The starting design was an 86-residue helical minibinder that sat against a largely loop-built surface of a bacterial cytidine deaminase, chiefly through its second and fourth helices.

Starting design: SKSLERAKKILKEIDEYDDIIELIFYAVNYLSSDEATEIGILILEKYKKKKEFPQVAYFILKSLVDWGFNLEPVKEKVEEIKRENN

Target: MKNQTSIPQKQIDILVEAAQKALTKAYAPYSQFQVGAAVLTKQGQIFTGCNVENVSYGLSICAERNAIAAAVAIEGGDTIEVVAIAIANNRQILCSPCGACRQVIQELGQKATVIFQDRAGWQATSIENLLPQGFSF

Co-folded model of the target and the binder:
């Protein structure tokens, strides 16, 4: 685990497990790439989501946005703050947030921790510092 | 660009679906829209006769949309390949 944040490892483990459970419910018939996400809010609540594909690929909704939408629906748009988000996939390969999801995460958590994996393992870094795993290719 | 040449070298060396998915992630993160589209087309050519072609095509198009990139050249290539495979 490469952890560049202040989020405790125990909490990272909980979010990863939640994201891994969530991905099993994904609707991904077109890519067969299942993704799950777990969002930790400032209130200490955890919300999950999985990707939901559509034959019109512009209508596909990523796991991150579904998890954040669930969090907002419960905690309210005026009080929501995203502290961390974990992202897991069924192939255990690199899957960091896409450009749209980075924008959504930043909107509700400017310093949010993003937890994701590649083949070398899990890492946690801030949304501000998020870089694709391209430097280690 | 340097990133484009690296992506092309990687594509020549890989054949597994997981590796292709990771290459697509690399392309949209480090390449311009035109460069990512070029890599997408090259991937489609490599996969045009493979059983995974529909999944690869879908993933490329979805990734381009997710990053706000121009997908039209890839869409045209997908339709070209479908006609050739008929």
């Amino acid at each position: 685990m490469k952890n560049q944040t202040s989020i405790p490892q125990k909490q990272i483990d909980i979010l990863v497990e939640a994201a891994q459970k969530a991905l099993t419910k994904a609707y991904a018939p077109y890519s067969q790439f299942q993704v799950g996400a777990a969002v930790l809010t400032k209130q200490g609540q955890i919300f999950t989501g999985c990707n939901v594909e559509n034959v019109s690929y512009g209508l596909s909704i990523c796991a991150e946005r579904n998890a954040i939408a669930a969090a907002v629906a419960i905690e309210g748009g005026d009080t929501i703050e995203v502290v961390a988000i974990a992202i897991a996939n069924n192939r255990q390969i690199l899957c960091s947030p896409c450009g749209a999801c980075r924008q959504v995460i930043q909107e509700l958590g400017q310093k949010a921790t993003v937890i994701f994996q590649d083949r070398a393992g899990w890492q946690a870094t801030s949304i501000e510092n998020l870089l694709p795993q391209g430097f280690s290719f | 660009s340097k990133s484009l040449e690296r992506a092309k070298k990687i594509l020549k060396e890989i054949d597994e679906y997981d590796d292709i998915i990771e290459l697509i992630f690399y392309a949209v993160n480090y390449l311009s829209s035109d460069e990512a589209t070029e890599i997408g087309i090259l991937i489609l050519e490599k996969y045009k006769k493979k059983k995974e072609f529909p999944q690869v095509a879908y993933f490329i198009l979805k990734s381009l949309v997710d990053w706000g990139f121009n997908l039209e050249p890839v869409k045209e290539k997908v339709e070209e390949i479908k006609r050739e495979n008929n």

All structures, and all judgments of whether binding rose, fell or held, were computed rather than measured.

On binder helix 2, Asp18 formed a salt bridge with target Arg91, and Asp19 and Glu22 did so with target Arg119. On helix 4, Tyr58 lodged among target Tyr30, Ser31, Glu53 and Tyr57, while Asp66 and Trp67 lay against target Cys98 and its neighbours. Helices 1 and 5 reached target Phe137 and Tyr57, respectively. Each variant was built on, and compared with, the best design so far, termed the baseline.

The predicted affinity conferred by Tyr17 to Phe, in binder helix 2, roughly equalled that of the baseline. Removing the hydroxyl eliminated a hydrogen bond to the backbone of target Ser31, but the ring still rested on target Arg91. Binder Ile21 also lost contact with target Phe33. The hydrogen bond appeared dispensable, and the baseline kept Tyr17.

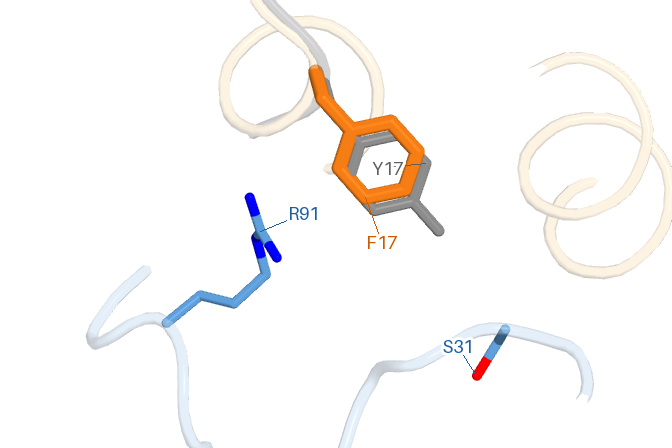
Tyr17 to Phe beside target Ser31 and Arg91, with the old side chain in gray, the new one in orange and target residues in blue. Throughout, dashed lines are the polar contacts of just the one model drawn; the description keeps to bonds found in a majority of the models.

The Gln55 to Pro form of the binder was predicted to grip the target more tightly. Near the start of helix 4, glutamine had leaned on target Gln32, whereas proline met target Ser31. Proline is often well accommodated in the first turn of a helix, and its rigid ring may have fitted this loop better than a flexible amide side chain. This variant became the baseline.

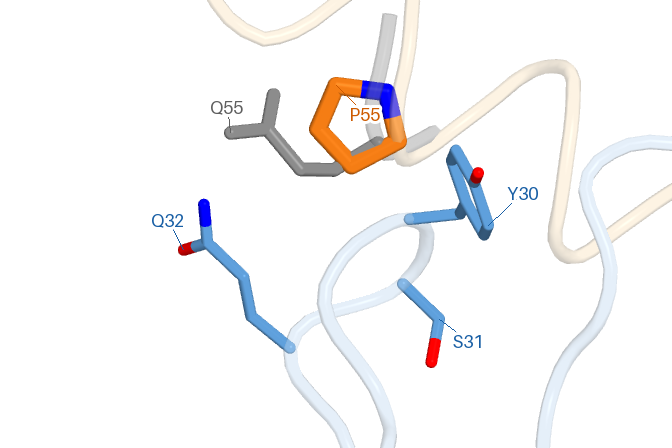
Gln55 to Pro with target Tyr30, Ser31 and Gln32.

The binder with Phe25 to Gln and Lys75 to Glu was expected to bind more avidly than the baseline. In helix 2, Phe25 had covered target Phe33, Leu94 and Cys95; glutamine kept the Leu94 contact and added a hydrogen bond to that residue's backbone. In helix 5, Lys75 had only grazed target Tyr57, whereas glutamate lay against it and hydrogen-bonded to it. Either new interaction could have helped, and both substitutions were carried forward.

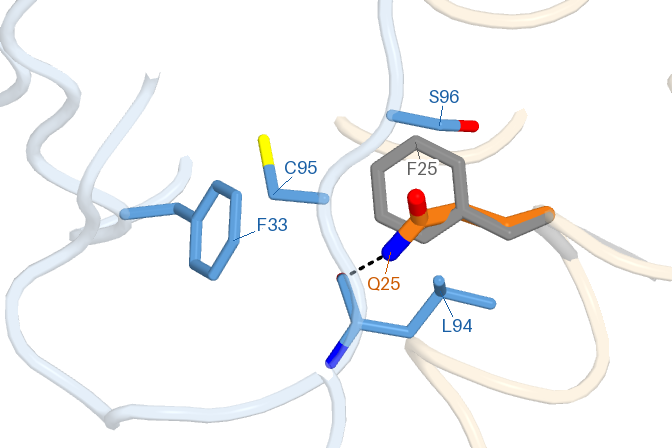
Phe25 to Gln with target Phe33, Leu94, Cys95 and Ser96.

In terms of predicted binding, Ser3 to Ala was neither a gain nor a loss. Neither residue engaged the target consistently from this helix 1 position. Binder Ile10 and Glu22 acquired contacts with target Phe135 without evident benefit, and the substitution was not retained.

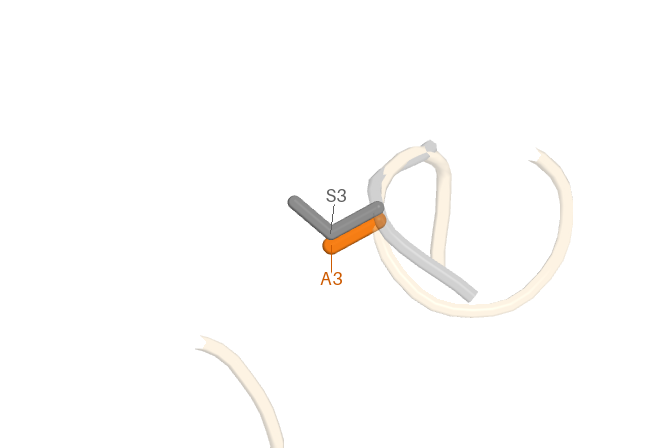
Ser3 to Ala, with no target residue near enough to show.

Applied to the baseline, Gln25 to Met together with Pro54 to Lys disfavored modelled binding. Methionine reached target Phe33, Leu94 and Cys95, as phenylalanine had, but gave up the hydrogen bond to the Leu94 backbone. In helix 4, Pro54 had brushed target Tyr30, while lysine found no lasting partner. The result was consistent with a preference for a polar amide at position 25, although losing the proline could also have been responsible. Both substitutions were discarded.

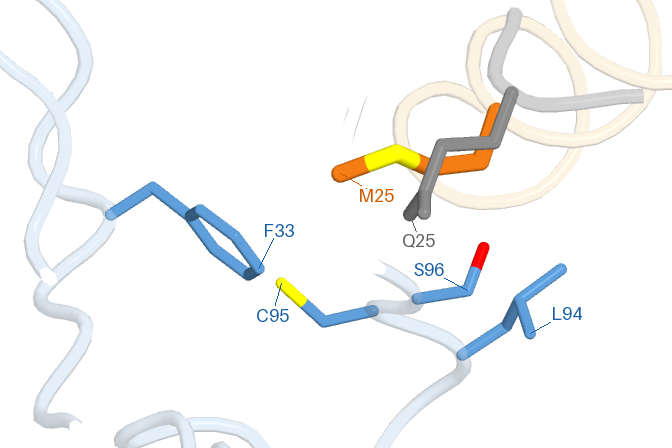
Gln25 to Met with target Phe33, Leu94, Cys95 and Ser96.

For Lys2 to Glu, Tyr47 to Phe and Leu71 to Pro combined, the computed affinity marked an improvement over the baseline. Positions 2 and 47, in helices 1 and 3, had no persistent target contact before or after. Position 71, in helix 5, rested against target Tyr57 as either leucine or proline. The contacts did not explain the gain or single out a substitution, and all three entered the baseline.

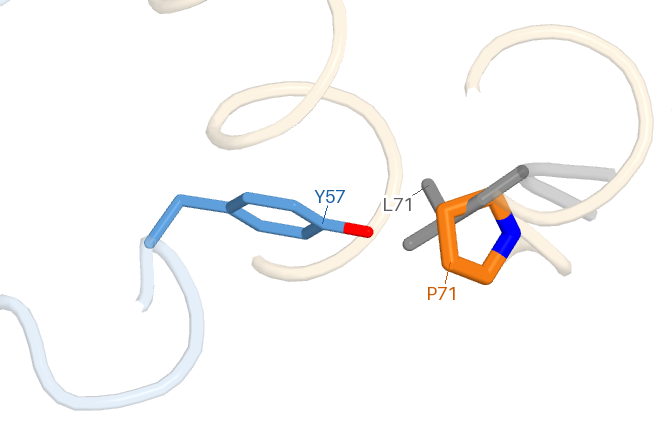
Leu71 to Pro beside target Tyr57.

The predicted affinity conferred by Val74 to Ala was about that of the baseline. Neither side chain at this helix 5 position held a target contact, so shortening it presumably took nothing from the interface. Val74 was kept.

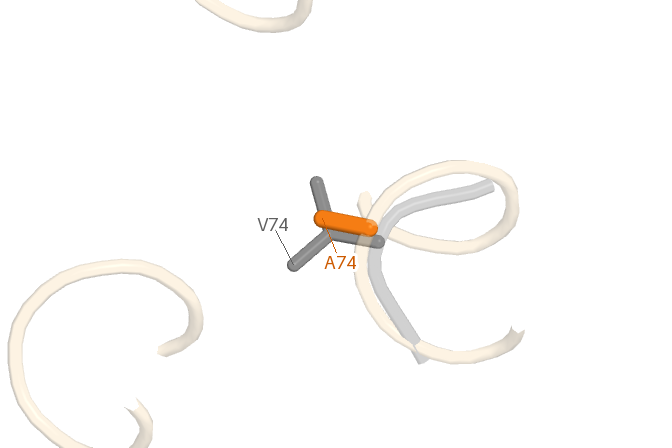
Val74 to Ala, with no target residue within drawing range.

The Lys8 to Leu form was predicted to grip the target about as tightly as the baseline. Exchanging a charge for a hydrophobic group in helix 1 neither made nor broke a stable target contact, and Lys8 remained.

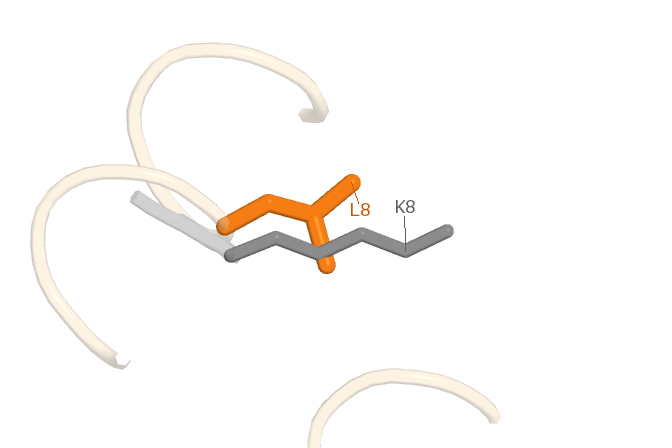
Lys8 to Leu, with no target residue close enough to appear.

The binder with Glu75 to Gly was expected to bind about as avidly as the baseline. Glycine surrendered both the hydrogen bond and the packing with target Tyr57, suggesting that they contributed little. This pointed indirectly to Gln25 as the source of the earlier paired gain, although Phe25 to Gln was not tested alone. Glu75 stayed in place.

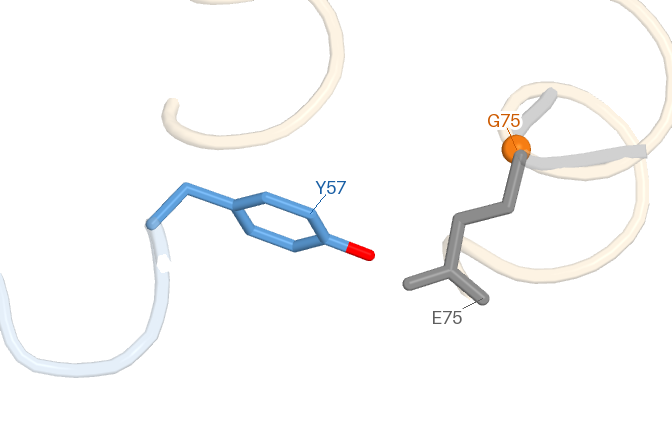
Glu75 to Gly beside target Tyr57.

In modelled binding, Ile10 to Asp was neither an advance nor a setback. This helix 1 isoleucine had touched target Phe137 in the starting design but had no consistent partner in the baseline, and aspartate found none either. Binder Tyr30 lost its contact with target Pro132 at no apparent cost. The baseline was unchanged.

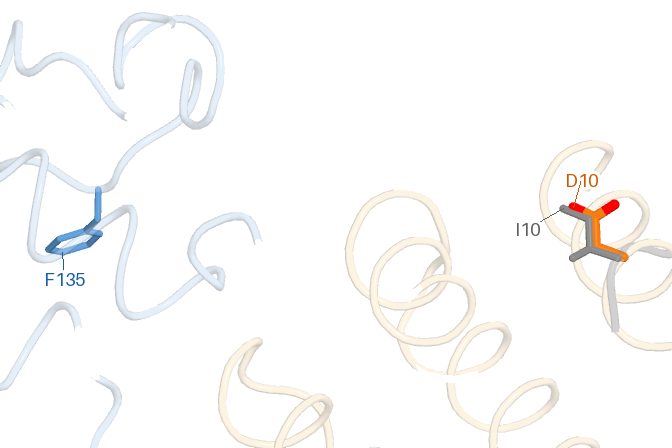
Ile10 to Asp near target Phe135.

Applied to the baseline, Glu22 to Lys strongly disfavored predicted binding. From helix 2, glutamate had fitted against target Ile93, Leu94 and Arg119, hydrogen-bonding to the Leu94 backbone and forming a salt bridge with Arg119. Lysine merely skimmed Ile93 and Leu94. Binder Asp19 also lost its bridge to target Arg119, and binder Gln25 shifted its packing from target Leu94 to Cys95. A positive charge facing the arginine probably unsettled the whole polar network, and the variant was rejected.

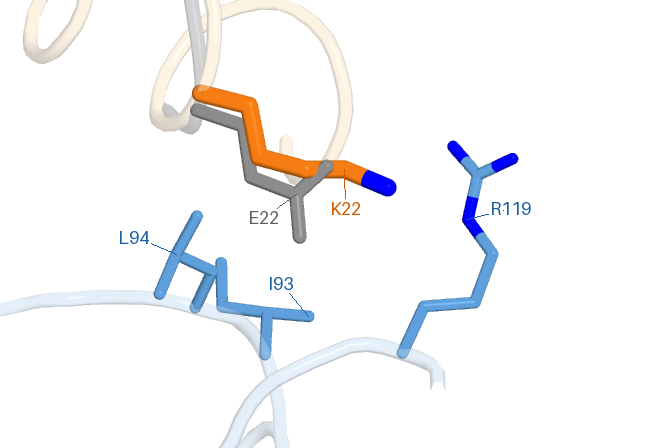
Glu22 to Lys with target Ile93, Leu94 and Arg119.

For Ile20 to Val, the computed affinity showed a rise over the baseline. Neither residue at this helix 2 position made sustained contact with the target. Elsewhere, binder Tyr17 gained packing against target Ser31, and binder Tyr30 lost it against target Pro132. The smaller side chain may have let the helix settle differently, but the contacts offered no direct explanation. Val20 was adopted.

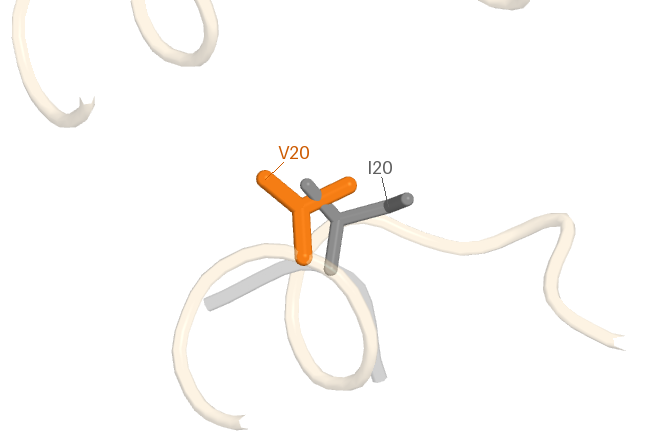
Ile20 to Val, with no target residue near enough to show.

The predicted affinity conferred by Glu2 to Arg, Tyr17 to Phe and Glu22 to Lys together trailed far behind that of the baseline. Position 2 stayed out of the interface, Phe17 kept target Arg91 but released target Ser31, and Lys22 held none of the glutamate's contacts. Also lost were the packing of binder Asp18 against target Arg91, the bridge from binder Asp19 to target Arg119, and the hydrogen bond from binder Gln25 to target Leu94, although Gln25 gained target Cys95 and Ser96. The charge reversal at position 22 was the likeliest cause, having produced a large decline alone. None of the three was kept.

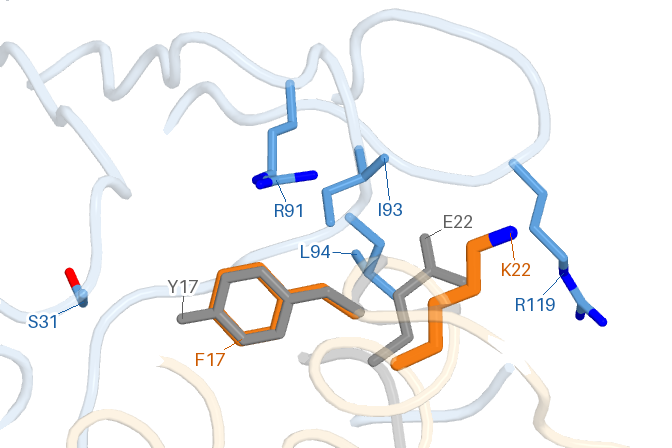
Glu22 to Lys and Tyr17 to Phe with target Ser31, Arg91, Ile93, Leu94 and Arg119.

The Asp66 to Ala form was predicted to grip the target less tightly. Alanine preserved both the packing of this helix 4 residue against target Cys98 and its main-chain hydrogen bond with target Ala100, and binder Lys62 even gained a salt bridge with target Glu53. The contacts thus did not account for the decline. One possibility was that the carboxylate suited the partial positive charge at the start of the target helix containing Ala100. Asp66 was retained.

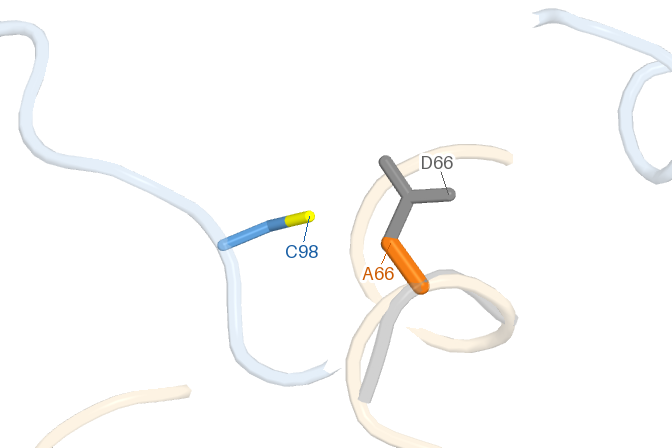
Asp66 to Ala beside target Cys98.

The binder with Tyr17 to His was expected to bind less avidly than the baseline. Histidine stayed against target Arg91 and hydrogen-bonded to it, and binder Ile21 also reached that arginine, but the tyrosine's packing and hydrogen bond with target Ser31 disappeared. Because phenylalanine had earlier been tolerated without Ser31 contacts, the smaller, more polar ring seemed the more plausible liability. Tyr17 remained.

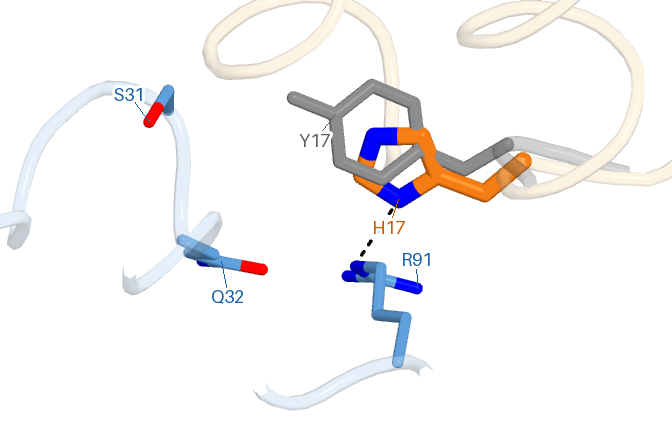
Tyr17 to His with target Ser31, Gln32 and Arg91.

In terms of computed binding, Lys62 to Val brought no clear gain or loss. Valine, in helix 4, kept the contact with target Ser60 and added target Tyr57. Binder Phe59 gained packing against target Ser31 as binder Tyr17 lost it, and binder Asp66 formed a salt bridge with target Arg65. The additional contacts evidently gave no net advantage, and the substitution was set aside.

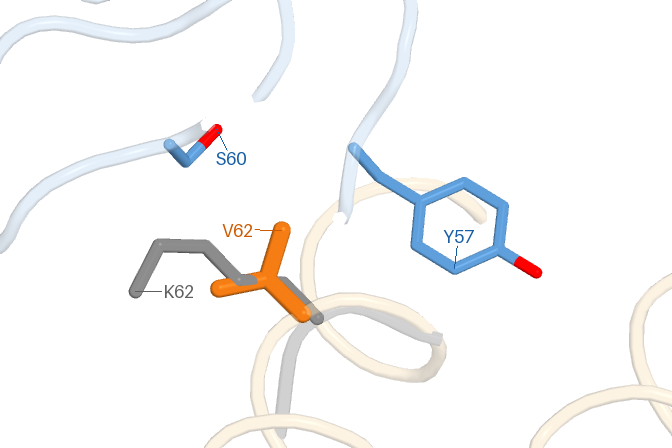
Lys62 to Val with target Tyr57 and Ser60.

Applied to the baseline, Tyr26 to Lys favored predicted binding. This helix 2 tyrosine, initially against target Phe137, no longer had a regular partner, whereas lysine lay against target Leu94. Binder Tyr30 regained target Pro132, and packing against target Ser31 passed from binder Tyr17 to Phe59. The flexible hydrocarbon stem of lysine may have reached the leucine more readily than a rigid ring could. Lys26 was carried forward.

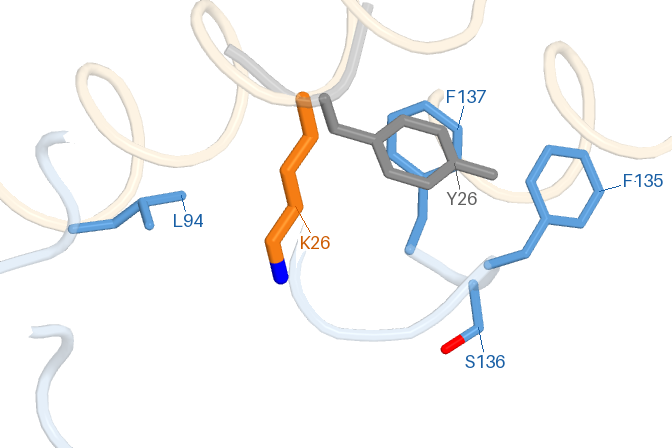
Tyr26 to Lys with target Leu94, Phe135, Ser136 and Phe137.

This variant was the best design overall, combining Lys2 to Glu, Ile20 to Val, Phe25 to Gln, Tyr26 to Lys, Tyr47 to Phe, Gln55 to Pro, Leu71 to Pro and Lys75 to Glu. It was predicted to bind far better than the starting design, and its interface was modelled with confidence.

Final design: SESLERAKKILKEIDEYDDVIELIQKAVNYLSSDEATEIGILILEKFKKKKEFPPVAYFILKSLVDWGFNPEPVEEKVEEIKRENN

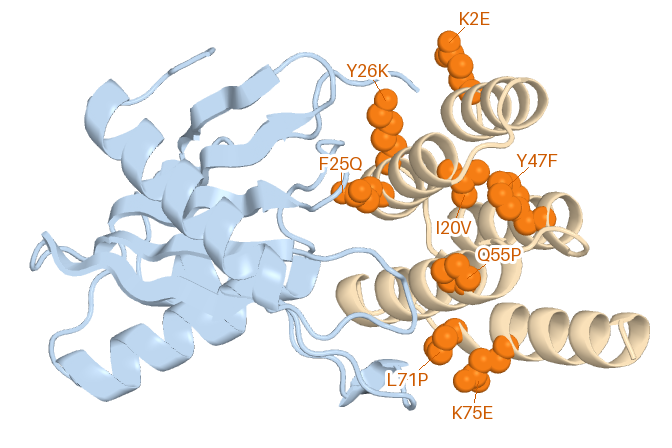
The final complex, with the target in pale blue, the binder in pale orange and side chains that differ from the starting design as orange spheres.

Taken together, the predictions favored an acidic face on binder helix 2, with Asp18, Asp19 and Glu22 opposite target Arg91 and Arg119. They also favored a six-membered aromatic ring at binder position 17, valine at 20, lysine at 26 and, less certainly, glutamine at 25 to meet the target backbone. On helix 4, they favored proline at 55 and aspartate over alanine at 66. Binder Ile21, Tyr58, Phe59, Leu61, Val65 and Trp67 supplied aliphatic and aromatic packing around target Phe33, Tyr57 and Cys98, although their importance was not tested. Binder positions 3, 8, 10, 62, 74 and 75 tolerated the single substitutions tried. The choices to avoid, according to the predictions, were histidine at 17, alanine at 66, methionine at 25 combined with lysine at 54 and, above all, a positively charged lysine at 22.